# Nanobody substitutions against an archaeal DUF4258 protein

The starting design is a nanobody modelled against a DUF4258 domain-containing protein from a Candidatus Woesearchaeota archaeon. It sits across target strands and a neighboring helix, mainly through CDR3.

Target sequence: MGDIYFEGKQIVIKVHAIKRARQRNIAFPDHVFTVLKTGKVYRFGKQGIKFISRSKRGSIICVGEDLGQVIIIKTIERGN

Starting nanobody: QVQLQESGGGLVQAGGSLRLSCAASGRTDDIYAMGWFRQAPGKEREFVATIRWSDGSTYYTDSVKGRFTISRDNAKNTVYLQMNSLKPDDTAVYYCAASNVVGPPRLYPPTVDYWGQGTQVTVSS

Computed backbone of the complex, before any changes:
Amino acid sequence: MGDIYFEGKQIVIKVHAIKRARQRNIAFPDHVFTVLKTGKVYRFGKQGIKFISRSKRGSIICVGEDLGQVIIIKTIERGN
Amino acid sequence: QVQLQESGGGLVQAGGSLRLSCAASGRTDDIYAMGWFRQAPGKEREFVATIRWSDGSTYYTDSVKGRFTISRDNAKNTVYLQMNSLKPDDTAVYYCAASNVVGPPRLYPPTVDYWGQGTQVTVSS
């Protein structure tokens, strides 16, 4: 699995987020990395960040926190 | 639910060597990286070295490259830090760290899920 960056910050992903993504038939690493590389980025709250990719099957959302030097993805979910 | 136990610290003369060990116990199946941080008096805890569980890749802070080697024994859920050519500036409490994050081998304190209690390393001149 290769490294992935956003705005010069490394992205790390909680193991439980990956496990839940697989339970929801979201391919890891390939589909998740596509969302992180090409998805639309939204910031929220104090340090919240989400990456959203939309397709015919709905959206895939990676939600996490921008901790300054690193971005941690805590949740990966399907949207509508 | 993961406990980390460091050992191997002590007093050593400059130029000497020391080997630290950290044994992980409890629910260790989600650990994806382990490593070492250190903290000198009056300073913030700083990253030293990490080893990624998935592929064994390692990463070191610049001040220890070529002198320190991190390794693992998967059969015992144990990581080691071999410290050679020790300098007085290496004096610190060394903490074992474990993380349940997948990503690059470098660890950051906010991404560490478990910390050990620390073991003192003192390098005399």
């Amino acid at each position: 699995m290769g490294d992935i960056y956003f705005e010069g910050k490394q992205i790390v992903i909680k193991v439980h987020a990956i496990k839940r993504a697989r339970q929801r038939n979201i391919a890891f690493p390939d589909h998740v990395f596509t969302v992180l590389k090409t998805g639309k980025v939204y910031r929220f709250g104090k340090q919240g960040i989400k990456f959203i990719s939309r397709s015919k099957r709905g959206s895939i959302i990676c939600v996490g926190e921008d901790l300054g030097q690193v971005i941690i993805i805590k949740t990966i979910e399907r949207g509508n | 639910q993961v406990q980390l136990q460091e050992s191997g610290g002590g007093l050593v003369q400059a130029g000497g060597s020391l080997r630290l060990s950290c044994a992980a116990s409890g629910r260790t199946d989600d650990i994806y990286a382990m490593g070492w941080f250190r903290q000198a008096p009056g300073k913030e805890r700083e990253f030293v070295a990490t080893i990624r569980w998935s592929d064994g890749s390692t990463y070191y802070t610049d001040s220890v490259k070529g002198r320190f080697t991190i390794s693992r024994d998967n059969a015992k859920n144990t990581v080691y830090l071999q410290m050679n050519s020790l300098k007085p500036d290496d004096t610190a409490v060394y903490y074992c760290a474990a993380s349940n994050v997948v990503g690059p081998p470098r660890l950051y304190p906010p991404t560490v899920d478990y910390w050990g209690q620390g073991t003192q390393v003192t390098v005399s001149s």

Numbering is sequential along each chain. In CDR3, N100 and V102 form backbone-to-backbone hydrogen bonds with target V15 and I13, while V101 rests on target V12, I13, K14 and I72. Binder P104 and Y108 meet target Q10. Binder D113 forms a salt bridge with target K14, as does D30 in CDR1 with target K19.

All structures and binding effects here are computed and would need experiments to confirm them. Each step alters the template, the best design so far.

## Step 1: L107T

Computed binding goes down sharply with L107T. This CDR3 leucine has no stable target contact, yet a smaller, polar threonine leaves the nanobody without a reliable placement. The contacts do not explain why.

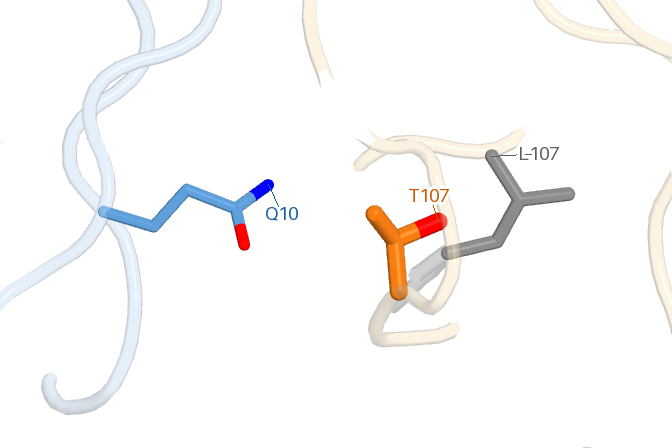
L107T near target Q10, with the old side chain gray, the new one orange and target residues blue. Only one of the repeated predictions is pictured each time, with dashes for its possible hydrogen bonds; the description keeps to bonds found in a majority of the models.

## Step 2: N100P, P104D and Y108F

Combining N100P, P104D and Y108F in CDR3 lowers computed binding, and the pose becomes uncertain. Proline lacks the amide hydrogen that N100 may use in pairing with target V15. Aspartate puts a charge where P104 touches target Q10, and phenylalanine lacks the hydroxyl with which Y108 probably bonds to that glutamine. Any could contribute.

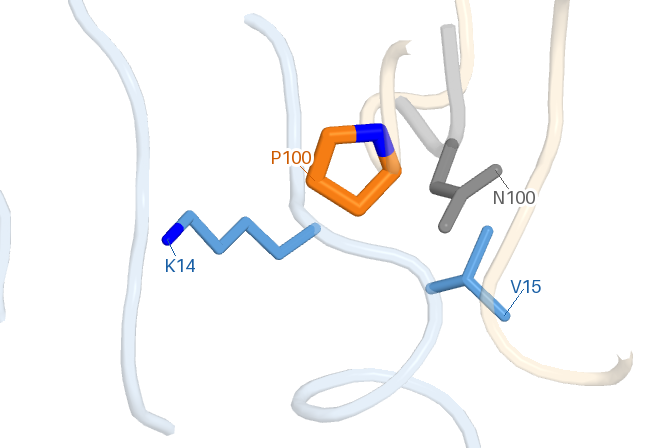
N100P with target K14 and V15.

## Step 3: V102L, G103L and Y108P

With V102L, G103L and Y108P, computed binding goes far down. No dependable pose emerges. V102 pairs with target I13 and rests against target M1 and I18, while G103 only grazes the surface. Larger side chains may crowd this stretch, and proline removes the ring lying on target Q69 and V70, but these effects cannot be separated.

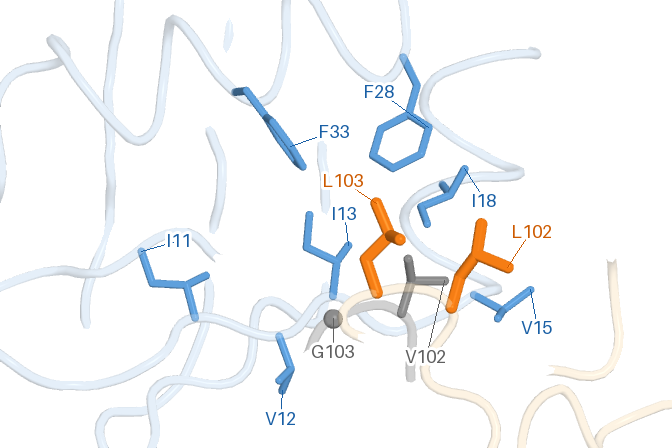
V102L and G103L with target I11, V12, I13, V15, I18, F28 and F33.

## Step 4: V101T

V101T leaves computed binding about level. Threonine keeps valine's branched shape and its packing on target V12, I13 and I72, though not K14. Shape may matter more here than a fully nonpolar surface. The template keeps valine.

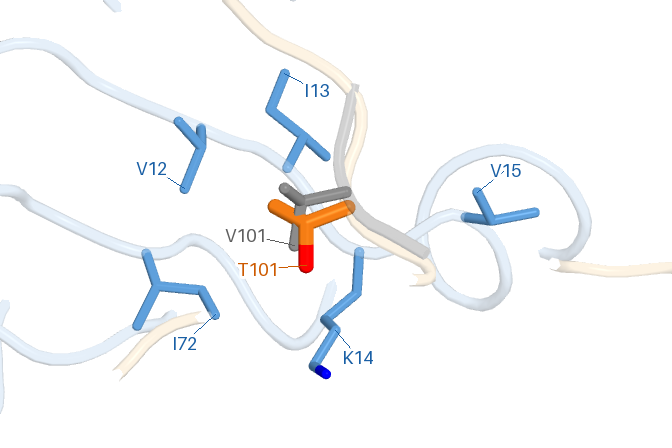
V101T with target V12, I13, K14, V15 and I72.

## Step 5: D113G

Computed binding hardly moves with D113G. The CDR3 salt bridge to target K14 disappears, and binder Y108 lifts off target Q69 and V70, while binder D29 gains a backbone hydrogen bond to target K19. The bridge seems dispensable, or its loss is offset. The template is unchanged.

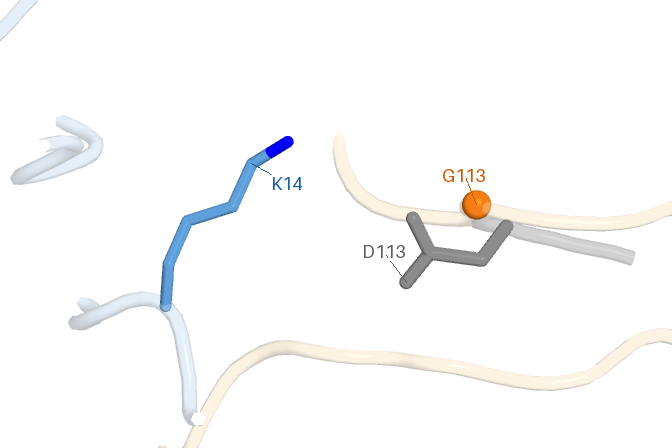
D113G with target K14.

## Step 6: D30K, Y108R and D113G

Together, D30K, Y108R and D113G send computed binding down. The placement is unreliable. Both acidic partners of target K14 and K19 are gone and positive side chains arrive, so repulsion is plausible, as is a cost from losing the tyrosine's packing. Since D113G alone is tolerated, the other substitutions or their combination are likelier causes.

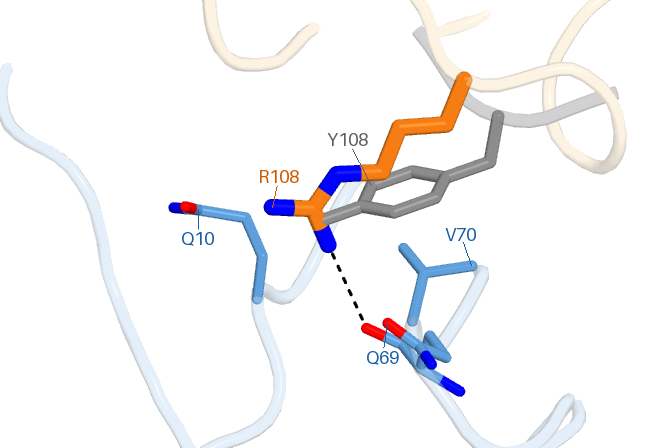
Y108R with target Q10, Q69 and V70.

## Step 7: A33R, P109S and T111V

A33R in CDR1, with P109S and T111V in CDR3, raises computed binding. T111 only brushes target V12, L67, V70 and I72, whereas valine settles onto V12 and V70. Trading a hydroxyl for a methyl plausibly suits this hydrophobic patch. Binder positions 33 and 109 make no stable target contact before or after, but could shape the loops, so credit stays shared. All three enter the template.

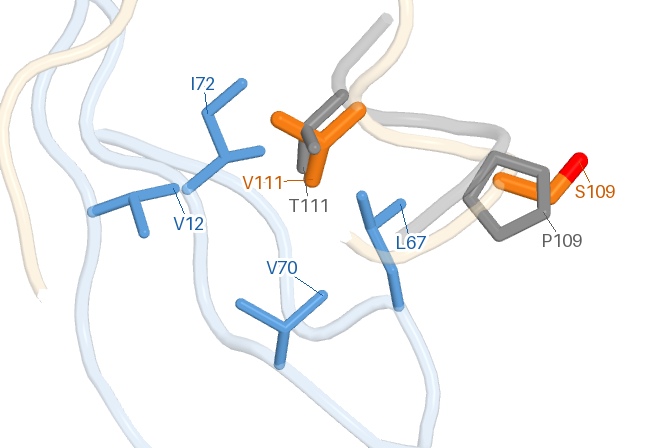
T111V and P109S with target V12, L67, V70 and I72.

## Step 8: R106L

R106L takes computed binding down. The CDR3 arginine only skims target Q10; leucine makes no lasting contact, and binder P110 loses its packing on target L67. A long, charged side chain may suit this polar edge better than a hydrophobic one.

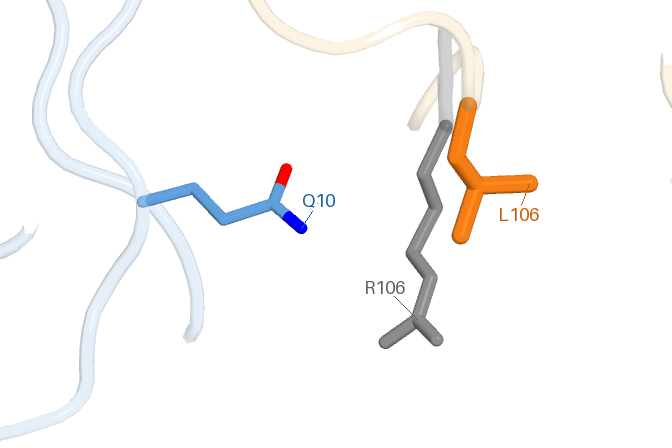
R106L with target Q10.

## Step 9: Y108L

Computed binding also goes down with Y108L. Tyrosine spreads across target Q10, Q69 and V70, but leucine just reaches V70, suggesting that the broad ring fills this space better. Binder D30 gains packing on target V15, while binder N100 loses a hydrogen bond to target K14 and binder P110 leaves target L67.

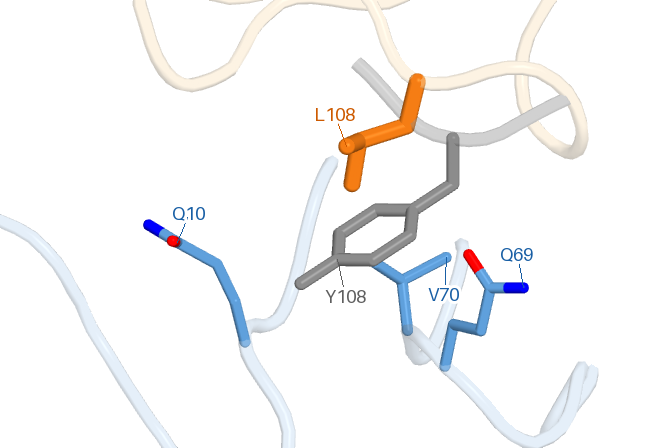
Y108L with target Q10, Q69 and V70.

## Step 10: L107T

On the current template, L107T brings computed binding up and is carried forward. Where leucine has no stable contact, the compact threonine tucks against target Q10, V12 and V70, a mixed surface that may suit its hydroxyl and methyl.

Binder D30 and P110 gain packing on target V15 and Q69, respectively. Binder Y32 leaves target V15, V101 leaves target I13, and N100 loses its bond to target K14. The reversal from step 1 shows a dependence on the step 7 substitutions, perhaps through loop shape.

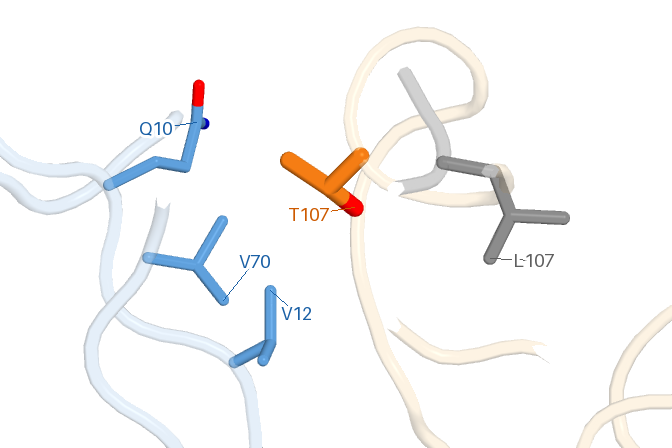
L107T with target Q10, V12 and V70.

## Step 11: T107K

T107K drives computed binding steeply down. Lysine keeps none of threonine's packing on target Q10, V12 and V70. Binder P110 leaves target Q69, although binder Y108 picks it up and binder V102 meets target V15. Like leucine, lysine may be too large to tuck in, and its charge would suit the valines poorly.

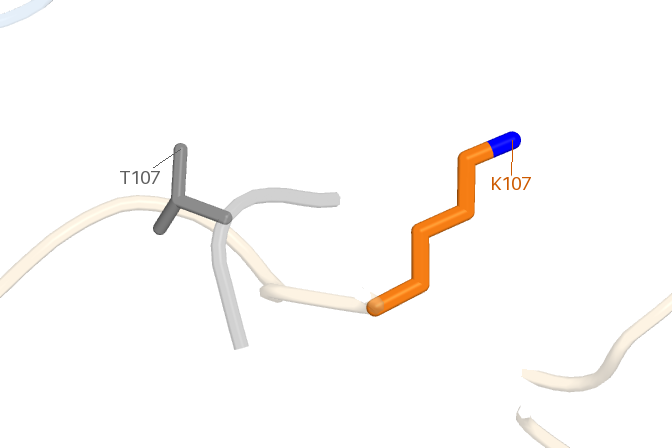
T107K, with the previous binder superimposed on the new pose.

## Step 12: P110L

Computed binding goes up with P110L, which joins the template. Both residues lie against target Q69, and in CDR1 binder D29 gains a backbone hydrogen bond to target K19. Replacing the rigid proline may let CDR3 settle differently, though the local contacts alone do not explain the gain.

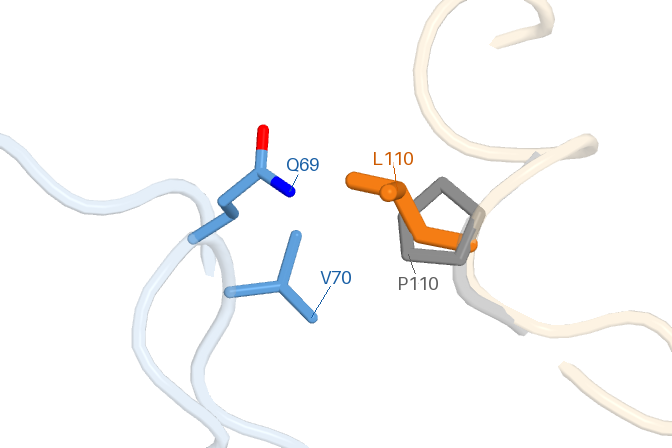
P110L with target Q69 and V70.

## Step 13: P104G

After P104G, computed binding is far down. Glycine gives up proline's packing on target Q10. Binder R106, which in this template forms a salt bridge with target D3 and a hydrogen bond with target Y5, loses both, and the bond from binder D29 to target K19 breaks. Proline probably holds the turn that aims the arginine.

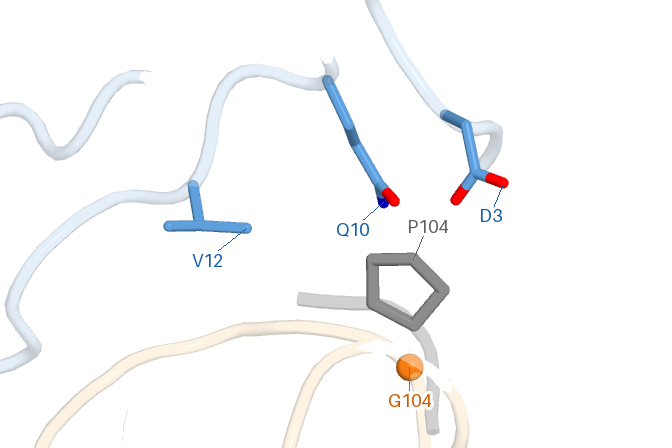
P104G with target D3, Q10 and V12.

## Step 14: D29Q

D29Q moves computed binding down. The backbone hydrogen bond to target K19 gives way to a glancing touch. Glutamine has the same backbone, so the effect is presumably indirect: aspartate's negative charge or shorter side chain may help position CDR1 beside the lysine.

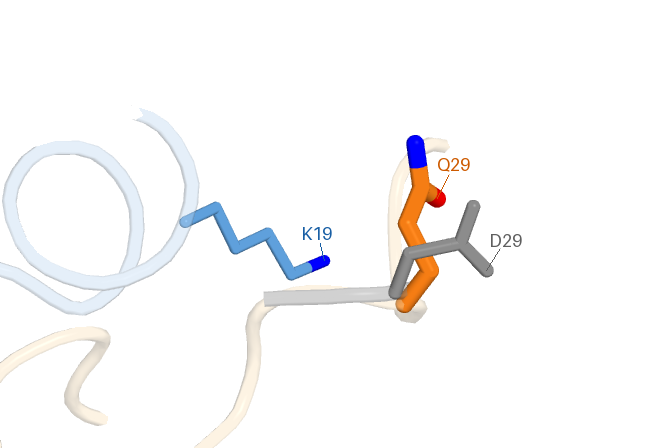
D29Q with target K19.

## Step 15: R106M

A large drop in computed binding follows R106M. Methionine replaces neither the salt bridge to target D3 nor the hydrogen bonds to target Y5 and Q10. The interface shifts too: binder D29, V101 and T107 lose target K19, I72 and Q10, respectively, despite new packing by binder V101, Y108 and L110. Together with R106L, this suggests that charge and hydrogen-bond donors matter here.

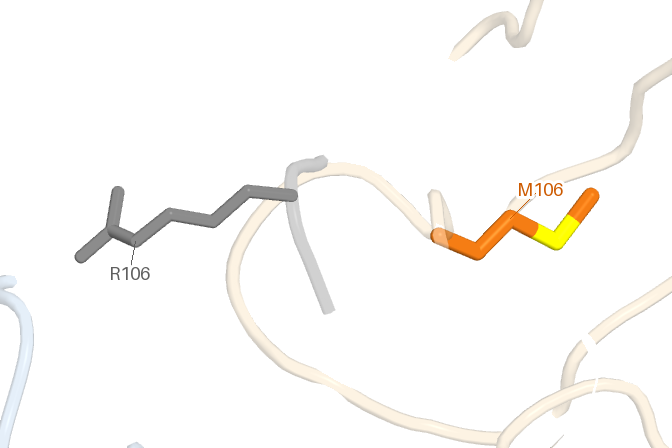
R106M, with the previous binder superimposed on the new pose.

## Step 16: D113Y

With D113Y, computed binding goes down. Tyrosine gives up the salt bridge to target K14 and only grazes target I72. Because glycine is tolerated on the starting design, the cost may come from the ring's bulk, or the bridge may matter more in this template.

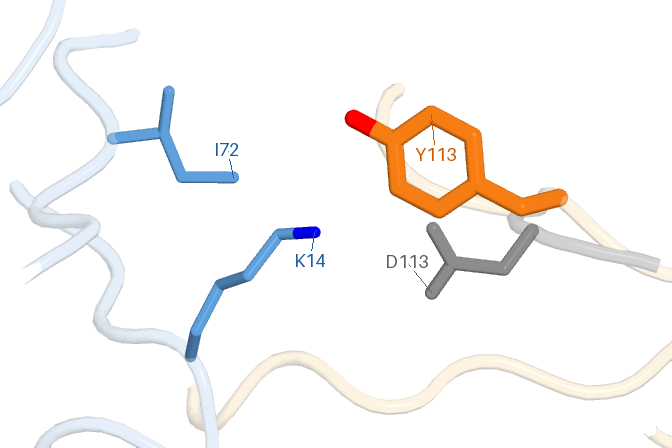
D113Y with target K14 and I72.

## Step 17: V102L, G103S and R106F

The combination V102L, G103S and R106F pulls computed binding far down, leaving no trustworthy pose. Phenylalanine cannot reproduce arginine's bonds to target D3, Y5 and Q10, and the larger residues at binder 102 and 103 may disturb backbone pairing with target I13. No single cause is isolated.

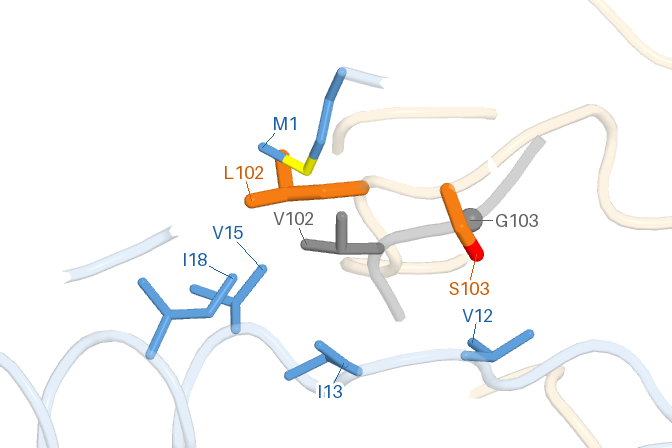
V102L and G103S with target M1, V12, I13, V15 and I18.

## Step 18: V101T

V101T again leaves computed binding essentially unchanged. Threonine preserves the packing on target V12 and I72 and adds a hydrogen bond to target K14, which may merely repay the cost of partly burying a hydroxyl. Valine stays.

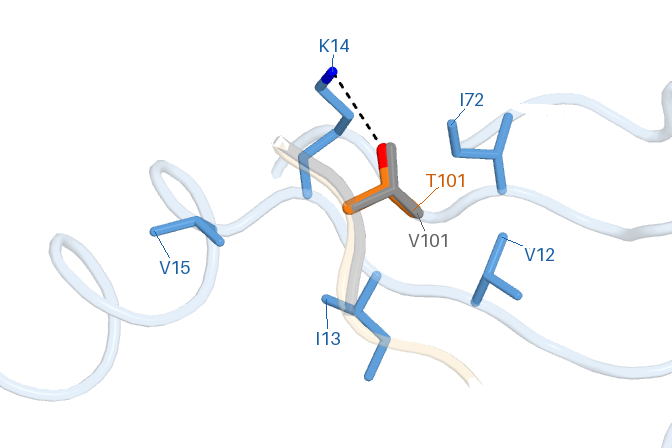
V101T with target V12, I13, K14, V15 and I72.

## The final design and what the target favors

The best design is the step 12 template, carrying A33R, L107T, P109S, P110L and T111V. Its computed binding is far above that of the start, and its interface is predicted with confidence.

Final nanobody: QVQLQESGGGLVQAGGSLRLSCAASGRTDDIYRMGWFRQAPGKEREFVATIRWSDGSTYYTDSVKGRFTISRDNAKNTVYLQMNSLKPDDTAVYYCAASNVVGPPRTYSLVVDYWGQGTQVTVSS

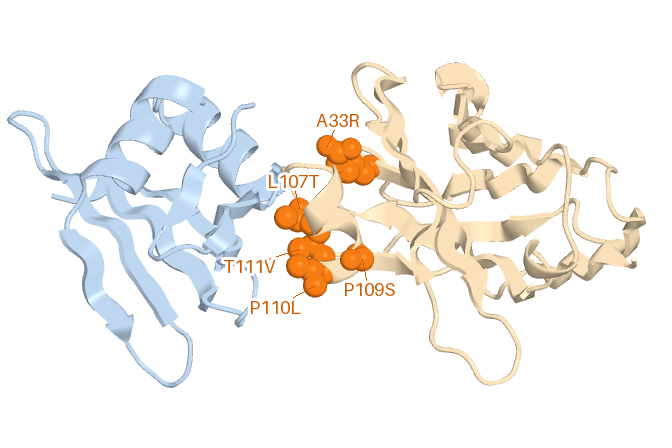
The whole final complex, with the target pale blue, the binder pale orange and side chains that differ from the start as orange spheres.

The predictions favor a CDR3 that pairs its backbone with target V15 and I13 through N100 and V102, with a small branched residue at 101 on target V12 and I72. They favor proline at 104 against target Q10 and arginine at 106 reaching target D3, Y5 and Q10. Compact threonine at 107 suits the surface around target V12 and V70, provided R33, S109 and V111 accompany it as tested. Leucine is preferred at 110 beside target Q69. Tyrosine beats leucine at 108 where tested, although it is not among the final interface contacts.

The favored design also keeps acidic D29 and D30 near target K19 and D113 opposite target K14, though that last bridge looks less essential. The predictions argue against glycine at binder 104, hydrophobic replacements at 106, long side chains at 107, glutamine at 29 and tyrosine at 113. Enlarging 102 and 103 or placing a positive charge at 30 also looks risky, on evidence from combined substitutions only.